# Shaping an antibody against small, acid-soluble spore protein I

The target is small, acid-soluble spore protein I: MDLNLRHAVIANVTGNNQEQLEHTIVDAIQSGEEKMLPGLGVLFEVIWQHASESEKNEMLKTLEGGLKPAE

The starting antibody Fv, with heavy (HC) and light (LC) chains each numbered sequentially: VH: EVQLVESGGGLVQPGGSLKLSCAASGFTLSNYNINWVRQAPGKGLEWVARIDSEIFGYDTYYADSVKDRFTISRDDSKNTAYLQMNNLKTEDTAVYYCARNFGFSPSSIEYWGQGTLVTVSS VL: QTVVTQEPSLTVSPGGTVTLTCGSSTGAVTTGNQPNWVQQKPGQAPRGLIGSTSYRFSGTPARFSGSLLGGKAALTLSGVQPEDEAEYYCLLKYSGVQVFGGGTKLTVL

Modelled complex:
Amino acid sequence: MDLNLRHAVIANVTGNNQEQLEHTIVDAIQSGEEKMLPGLGVLFEVIWQHASESEKNEMLKTLEGGLKPAE
Amino acid sequence: EVQLVESGGGLVQPGGSLKLSCAASGFTLSNYNINWVRQAPGKGLEWVARIDSEIFGYDTYYADSVKDRFTISRDDSKNTAYLQMNNLKTEDTAVYYCARNFGFSPSSIEYWGQGTLVTVSS
Amino acid sequence: QTVVTQEPSLTVSPGGTVTLTCGSSTGAVTTGNQPNWVQQKPGQAPRGLIGSTSYRFSGTPARFSGSLLGGKAALTLSGVQPEDEAEYYCLLKYSGVQVFGGGTKLTVL
């Protein structure tokens, strides 16, 4: 059977508390491995789908600021 | 309860082969990375190999000391990982542990089995 | 050849504080090396304590903390208990492979 990547990532982290979720995110980022990017993408999708409009706006401000070229 | 049970250890002559199994229970193996780590009698831990989950394309990694002689594999339908050891040498004598990563982490090794002893001796 | 170096042994009194270190022959240890700490008591299988520098696994007592200190990974035990007498290994990641340190034997007297 095909393993849906989205399902596998969600199943892996379901039931984790905030500290464990932070560990997962930080570990994936700090690995420096591009193959971690789909997993991070799935987590961001969950955050986005459950965020309020105010939370989305703050995330977009942070993202826009982070994408600005260095001076 | 997360459990890992290694089996397949035993006595083998130099140049011989042996296949170890790691039976997982209490979690779905396909979601996790699996490592083999060994410990020679009276010595420290040595990382041997990792196989990544399907999420990461089943990529495999090996320590230089075992590269080209050992092959890590998995059968997610049986919830089991394997270590095929070929051309065994006396320095391969050790207790072999399988270990599962935390989350989908490529680095964080959380749960360990009880180990299986491999003795390579003439 | 990459070598990961730990103190061979350390001694601490019950209730005391001790810091174990983990150095890399390749240079300063960073978060990119994703240090792990593993405990092994005599005659037992290893037990994971900390991953990714500072993140305690479920069941790791709060007296264990991980950090980077002076270009090395560090495991600090505060309020050491007699049951903490064990061998402690650090594990560093390099590109996809990992290397254990030689282990530190912690004696609690």

All structures and binding effects here are computed rather than measured, and they may be mistaken.

## CDR-H3 and CDR-L2

If you make HC S107N, predicted binding stays put. HC Ser107, in CDR-H3, hydrogen bonds to target Asp27, whereas the longer asparagine only grazes it. HC Ser108 also loses its bond to target His23, while HC Phe104 gains packing that may compensate. The starting design remains the parent, the design on which new swaps are made.

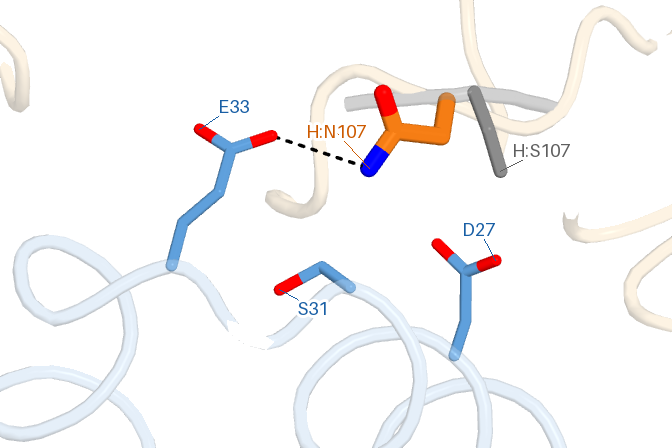
HC S107N beside target Asp27, Ser31 and Glu33, with the old side chain gray, the new one orange and target residues blue. Each close-up shows one of several predicted models, with close polar atoms joined by dashes; a bond that most other predictions lack is treated as absent in the text.

The modelled interface for LC Y55F is likely as good as the parent's. This CDR-L2 ring loses its hydrogen bond to target Glu22 but still lies against target Glu22, His23 and Val26, so the hydroxyl seems dispensable. The swap is not kept.

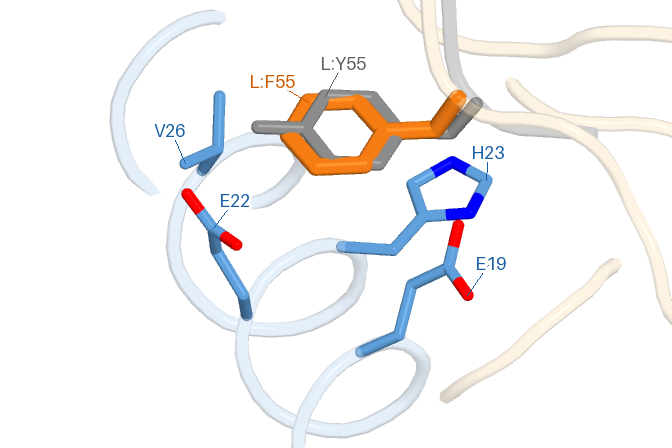
LC Y55F with target Glu22, His23 and Val26.

## Charged patches and helix faces

Binding is evaluated for HC D52E with LC K93R, and the pair is predicted to help. HC Glu52, in CDR-H2, keeps the salt bridge to target Lys35, and HC Arg50 no longer sits close to that like charge. In CDR-L3, LC Arg93 keeps the bridge to target Glu33, packs against it and adds a hydrogen bond to the backbone of target Ser31. Arginine's broad tip offers more donors than lysine's, which may suit this site, but neither swap is tested alone. Both enter the parent.

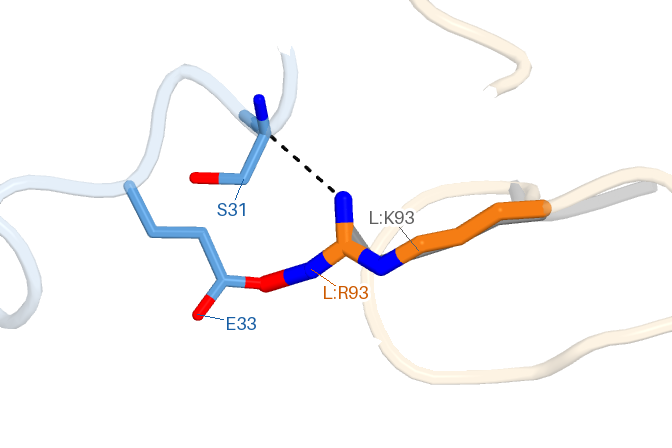
LC K93R with target Ser31 and Glu33.

Here LC G32S and LC F57Y are examined, and computed binding is essentially unaffected. In CDR-L1, serine only brushes target Gln30, as glycine does. In CDR-L2, either ring rests on target His23. The parent stays.

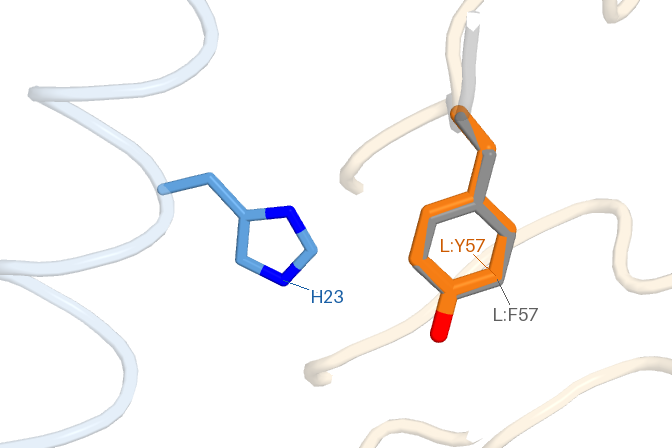
LC F57Y beside target His23.

Introduced together, HC N31L and LC S54R improve the predicted affinity. In CDR-H1, leucine retains asparagine's packing and backbone hydrogen bond with target Asn12 and also reaches target Ala8 and Ala11, whose methyl groups suit a nonpolar partner. In CDR-L2, arginine replaces a serine with no steady contact and forms a salt bridge to target Glu22. Either addition could explain the gain, and both are carried forward.

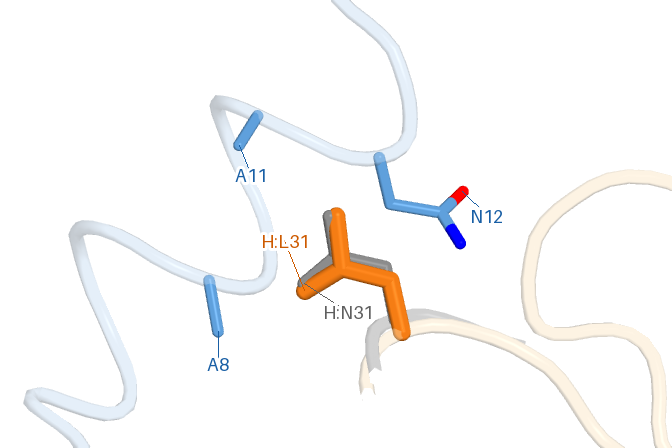
HC N31L with target Ala8, Ala11 and Asn12.

If you make LC Q34L, expected binding holds level. Leucine preserves this CDR-L1 position's packing against target Gln30 and Ser31 but gives up hydrogen bonds to the side chain and backbone of target Asp27. Those bonds may be worth little more than the bonds to water they replace. The parent keeps glutamine.

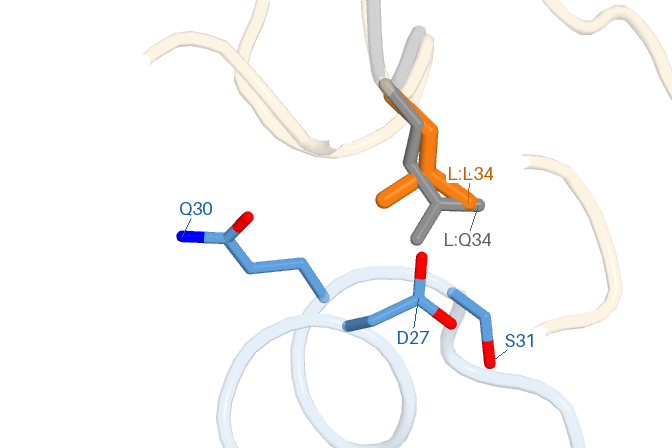
LC Q34L with target Asp27, Gln30 and Ser31.

## Aromatic contacts on both chains

The modelled interface for HC D59Y with HC F104V is likely worse than the parent's. HC Phe104, in CDR-H3, spans target Val9, Asn12, Val13, Thr24, Met36 and Gly39, while the smaller valine holds only Asn12. In CDR-H2, tyrosine forfeits aspartate's salt bridge to target Lys35. Uncovering a largely nonpolar surface is a plausible cost, though the two effects cannot be separated. The variant is dropped.

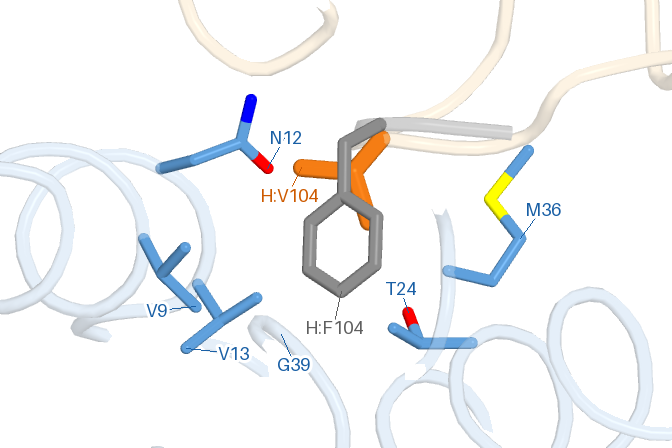
HC F104V among target Val9, Asn12, Val13, Thr24, Met36 and Gly39.

Evaluated alone, LC F57Y neither helps nor hurts predicted binding. The ring meets target His23 as before, and the added hydroxyl finds no bonding partner on the target. The parent is unchanged.

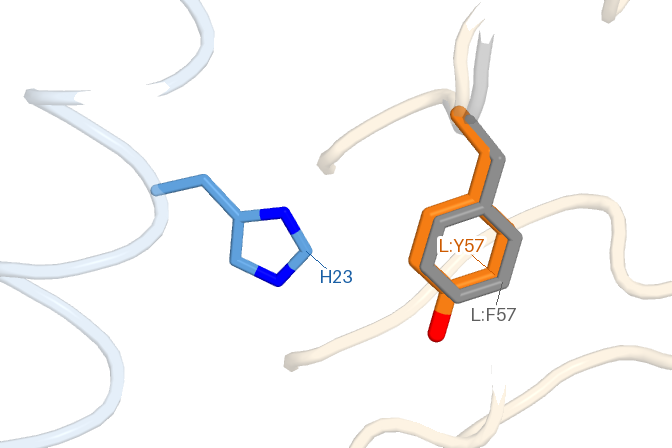
LC F57Y and target His23.

Here LC Y55F and LC F57Y are combined, and computed binding is enhanced. LC Phe55 still covers target Glu22, His23 and Val26, without the hydrogen bond to Glu22, and LC Tyr57 stays on target His23. Elsewhere, HC Asp59 loses its bridge to target Lys35. These contacts do not explain the gain. Each swap is neutral alone, although LC Y55F was tested on an earlier parent, so single results need not forecast a combination. Both swaps join the parent.

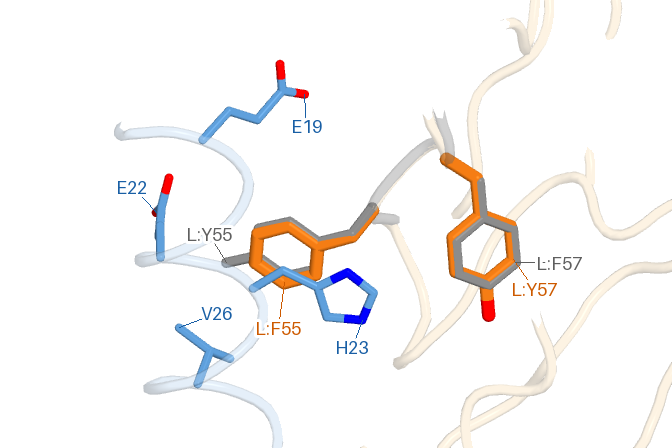
LC Y55F and LC F57Y with target Glu22, His23 and Val26.

## Around target His23, Asp27 and Asn12

Introducing HC F102W and HC S108L severely compromises the predicted affinity. Both lie in CDR-H3. Tryptophan contacts target Gln20 and His23, as phenylalanine does, but leucine replaces serine's hydrogen bonds to target His23 and Asp27 with simple packing. HC Ser107 also loses its bond to that aspartate. Covering a carboxylate while removing its donors is probably costly, and the larger ring may contribute. Neither swap is kept.

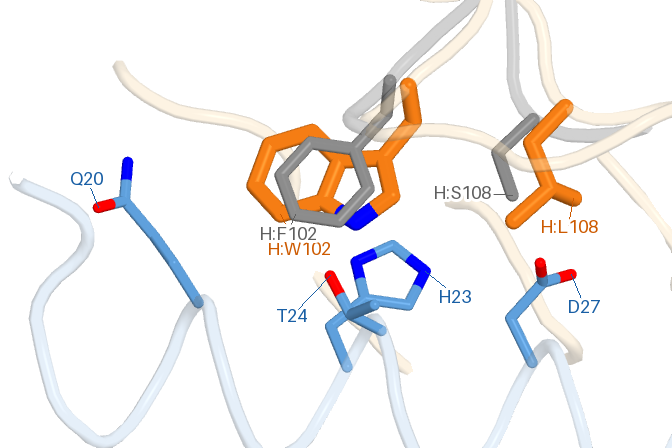
HC F102W and HC S108L with target Gln20, His23, Thr24 and Asp27.

If you make LC S52E and LC F55S, predicted binding falls sharply. In the parent's CDR-L2, LC Ser52 hydrogen bonds to target His23 and Asp27, and LC Phe55 covers the neighboring helix surface. The variant cannot be placed reliably on the target, so its contacts are unknown. Glutamate might repel target Asp27, and serine might leave the ring's patch bare. The parent stands.

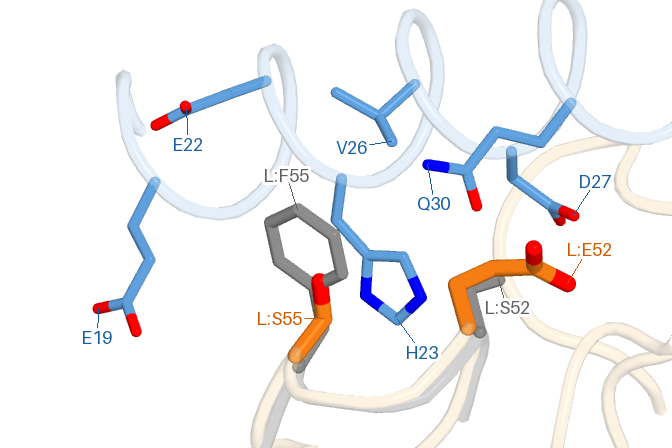
LC S52E and LC F55S with target Glu22, His23, Val26 and Asp27.

The computed interface for HC L31N with HC Y32F is likely poorer than the parent's. Both CDR-H1 positions still touch target Asn12, but asparagine gives up target Ala8 and Ala11, and HC Ser107 loses its bond to target Asp27. This fits a benefit from leucine on the alanines, though removing the tyrosine hydroxyl may also matter. The variant is set aside.

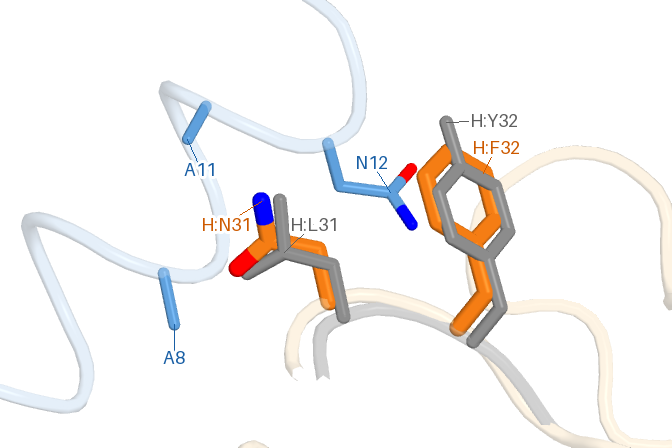
HC L31N and HC Y32F with target Ala8, Ala11 and Asn12.

Binding is evaluated for HC F56S with LC S52G, which make little predicted difference. In CDR-H2, serine keeps the ring's contact with target Lys35 but not Met36. Glycine loses LC Ser52's bonds to target His23 and Asp27. Gains elsewhere may offset this, including a restored bridge from HC Asp59 to target Lys35 and a bond from HC Tyr32 to the backbone of target Asn12. The parent is retained.

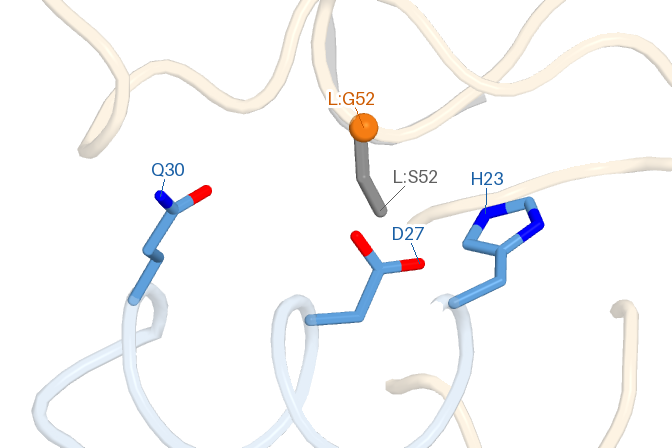
LC S52G with target His23, Asp27 and Gln30.

Here HC Y32L and HC S108R are examined, and modelled binding is greatly diminished. Leucine hardly reaches target Asn12, where tyrosine packs. Arginine bonds to target His23 and Thr24 but, unlike serine, only presses against target Asp27, forming no salt bridge. HC Ile55, Phe102 and Phe104 all lose some packing, which suggests that its bulk disturbs the fit, though either swap could be responsible. Both are discarded.

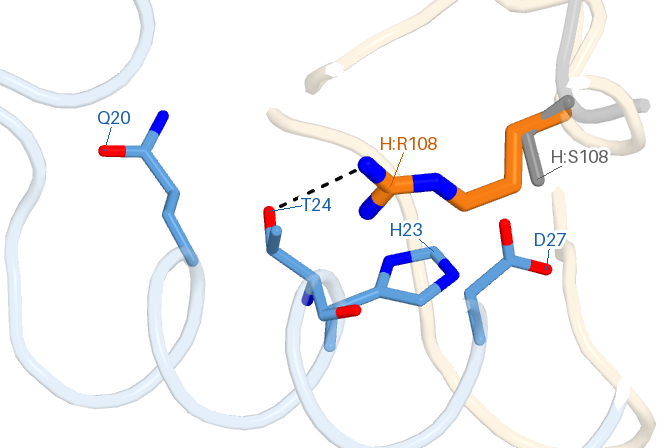
HC S108R with target Gln20, His23, Thr24 and Asp27.

## Around target Met36 and the alanine patch

Introduced into CDR-H3, HC P106T improves the predicted affinity. Threonine keeps proline's packing against target Met36 and adds a hydrogen bond to target Glu33. Having both a methyl and a hydroxyl seems to suit this mixed site, even though HC Arg50 is again near the like charge of target Lys35. This variant becomes the parent.

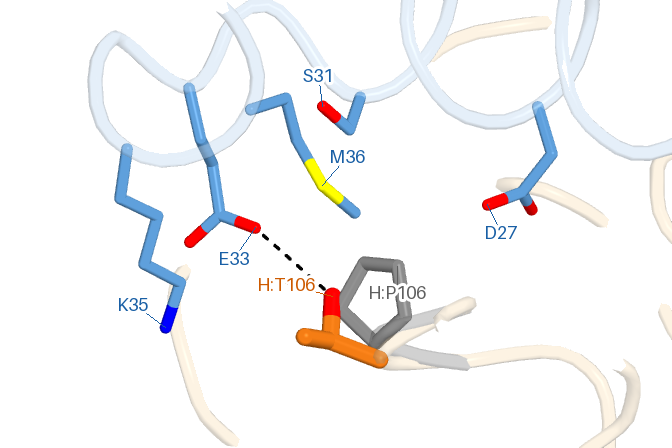
HC P106T with target Glu33, Lys35 and Met36.

If you make HC L31K and HC F56H, expected binding goes down. Lysine still meets target Ala8, Ala11 and Asn12, and histidine still meets target Lys35 and Met36, but these more polar side chains may suit the nonpolar surfaces less well. HC Thr106 also loses contact with target Met36, and LC Arg93 loses its bridge to target Glu33. Neither swap is adopted.

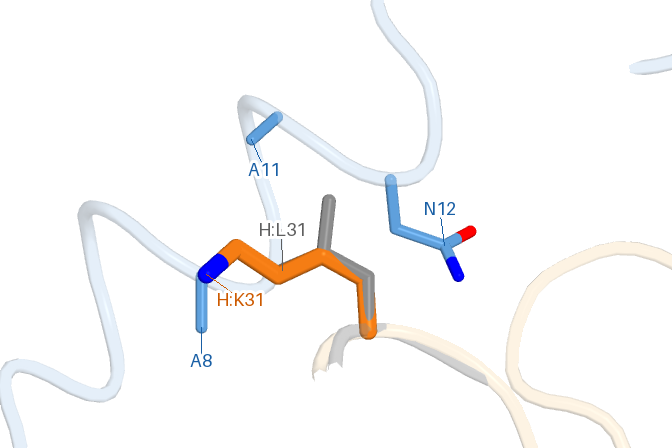
HC L31K with target Ala8, Ala11 and Asn12.

## The whole interface

The best design carries HC N31L, D52E and P106T with LC S54R, Y55F, F57Y and K93R. It is predicted to bind far better than the start, and its interface is modelled with confidence.

Its sequence: VH: EVQLVESGGGLVQPGGSLKLSCAASGFTLSLYNINWVRQAPGKGLEWVARIESEIFGYDTYYADSVKDRFTISRDDSKNTAYLQMNNLKTEDTAVYYCARNFGFSTSSIEYWGQGTLVTVSS VL: QTVVTQEPSLTVSPGGTVTLTCGSSTGAVTTGNQPNWVQQKPGQAPRGLIGSTRFRYSGTPARFSGSLLGGKAALTLSGVQPEDEAEYYCLLRYSGVQVFGGGTKLTVL

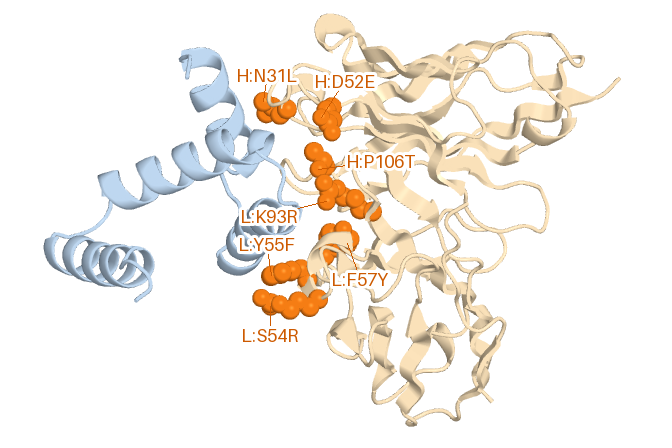
The whole final complex, with the target pale blue, the binder pale orange and side chains that differ from the start as orange spheres.

The predictions favor nonpolar cover for the target's helices: leucine at HC 31 over target Ala8 and Ala11, a large ring at HC 104 reaching target Val9, Val13 and Met36, and rings at HC 102, LC 55 and LC 57 around target His23. For the LC pair, phenylalanine followed by tyrosine fares best.

They also favor complementary charges, with HC Glu52 facing target Lys35, LC Arg93 facing target Glu33 and LC Arg54 facing target Glu22. Small hydroxyl side chains suit CDR-H3, where HC Thr106 bonds to target Glu33 and HC Ser108 to target His23 and Asp27. Among the gains, only HC P106T comes from a lone swap, so the other preferences are less certain.

Some hydrogen bonds to target Asp27 appear expendable, since HC 107 and LC 34 each tolerate a swap. Judging from paired swaps, the predictions disfavor bulk at HC 108, an acid at LC 52, small side chains at HC 104 or LC 55, and polar replacements for HC Leu31.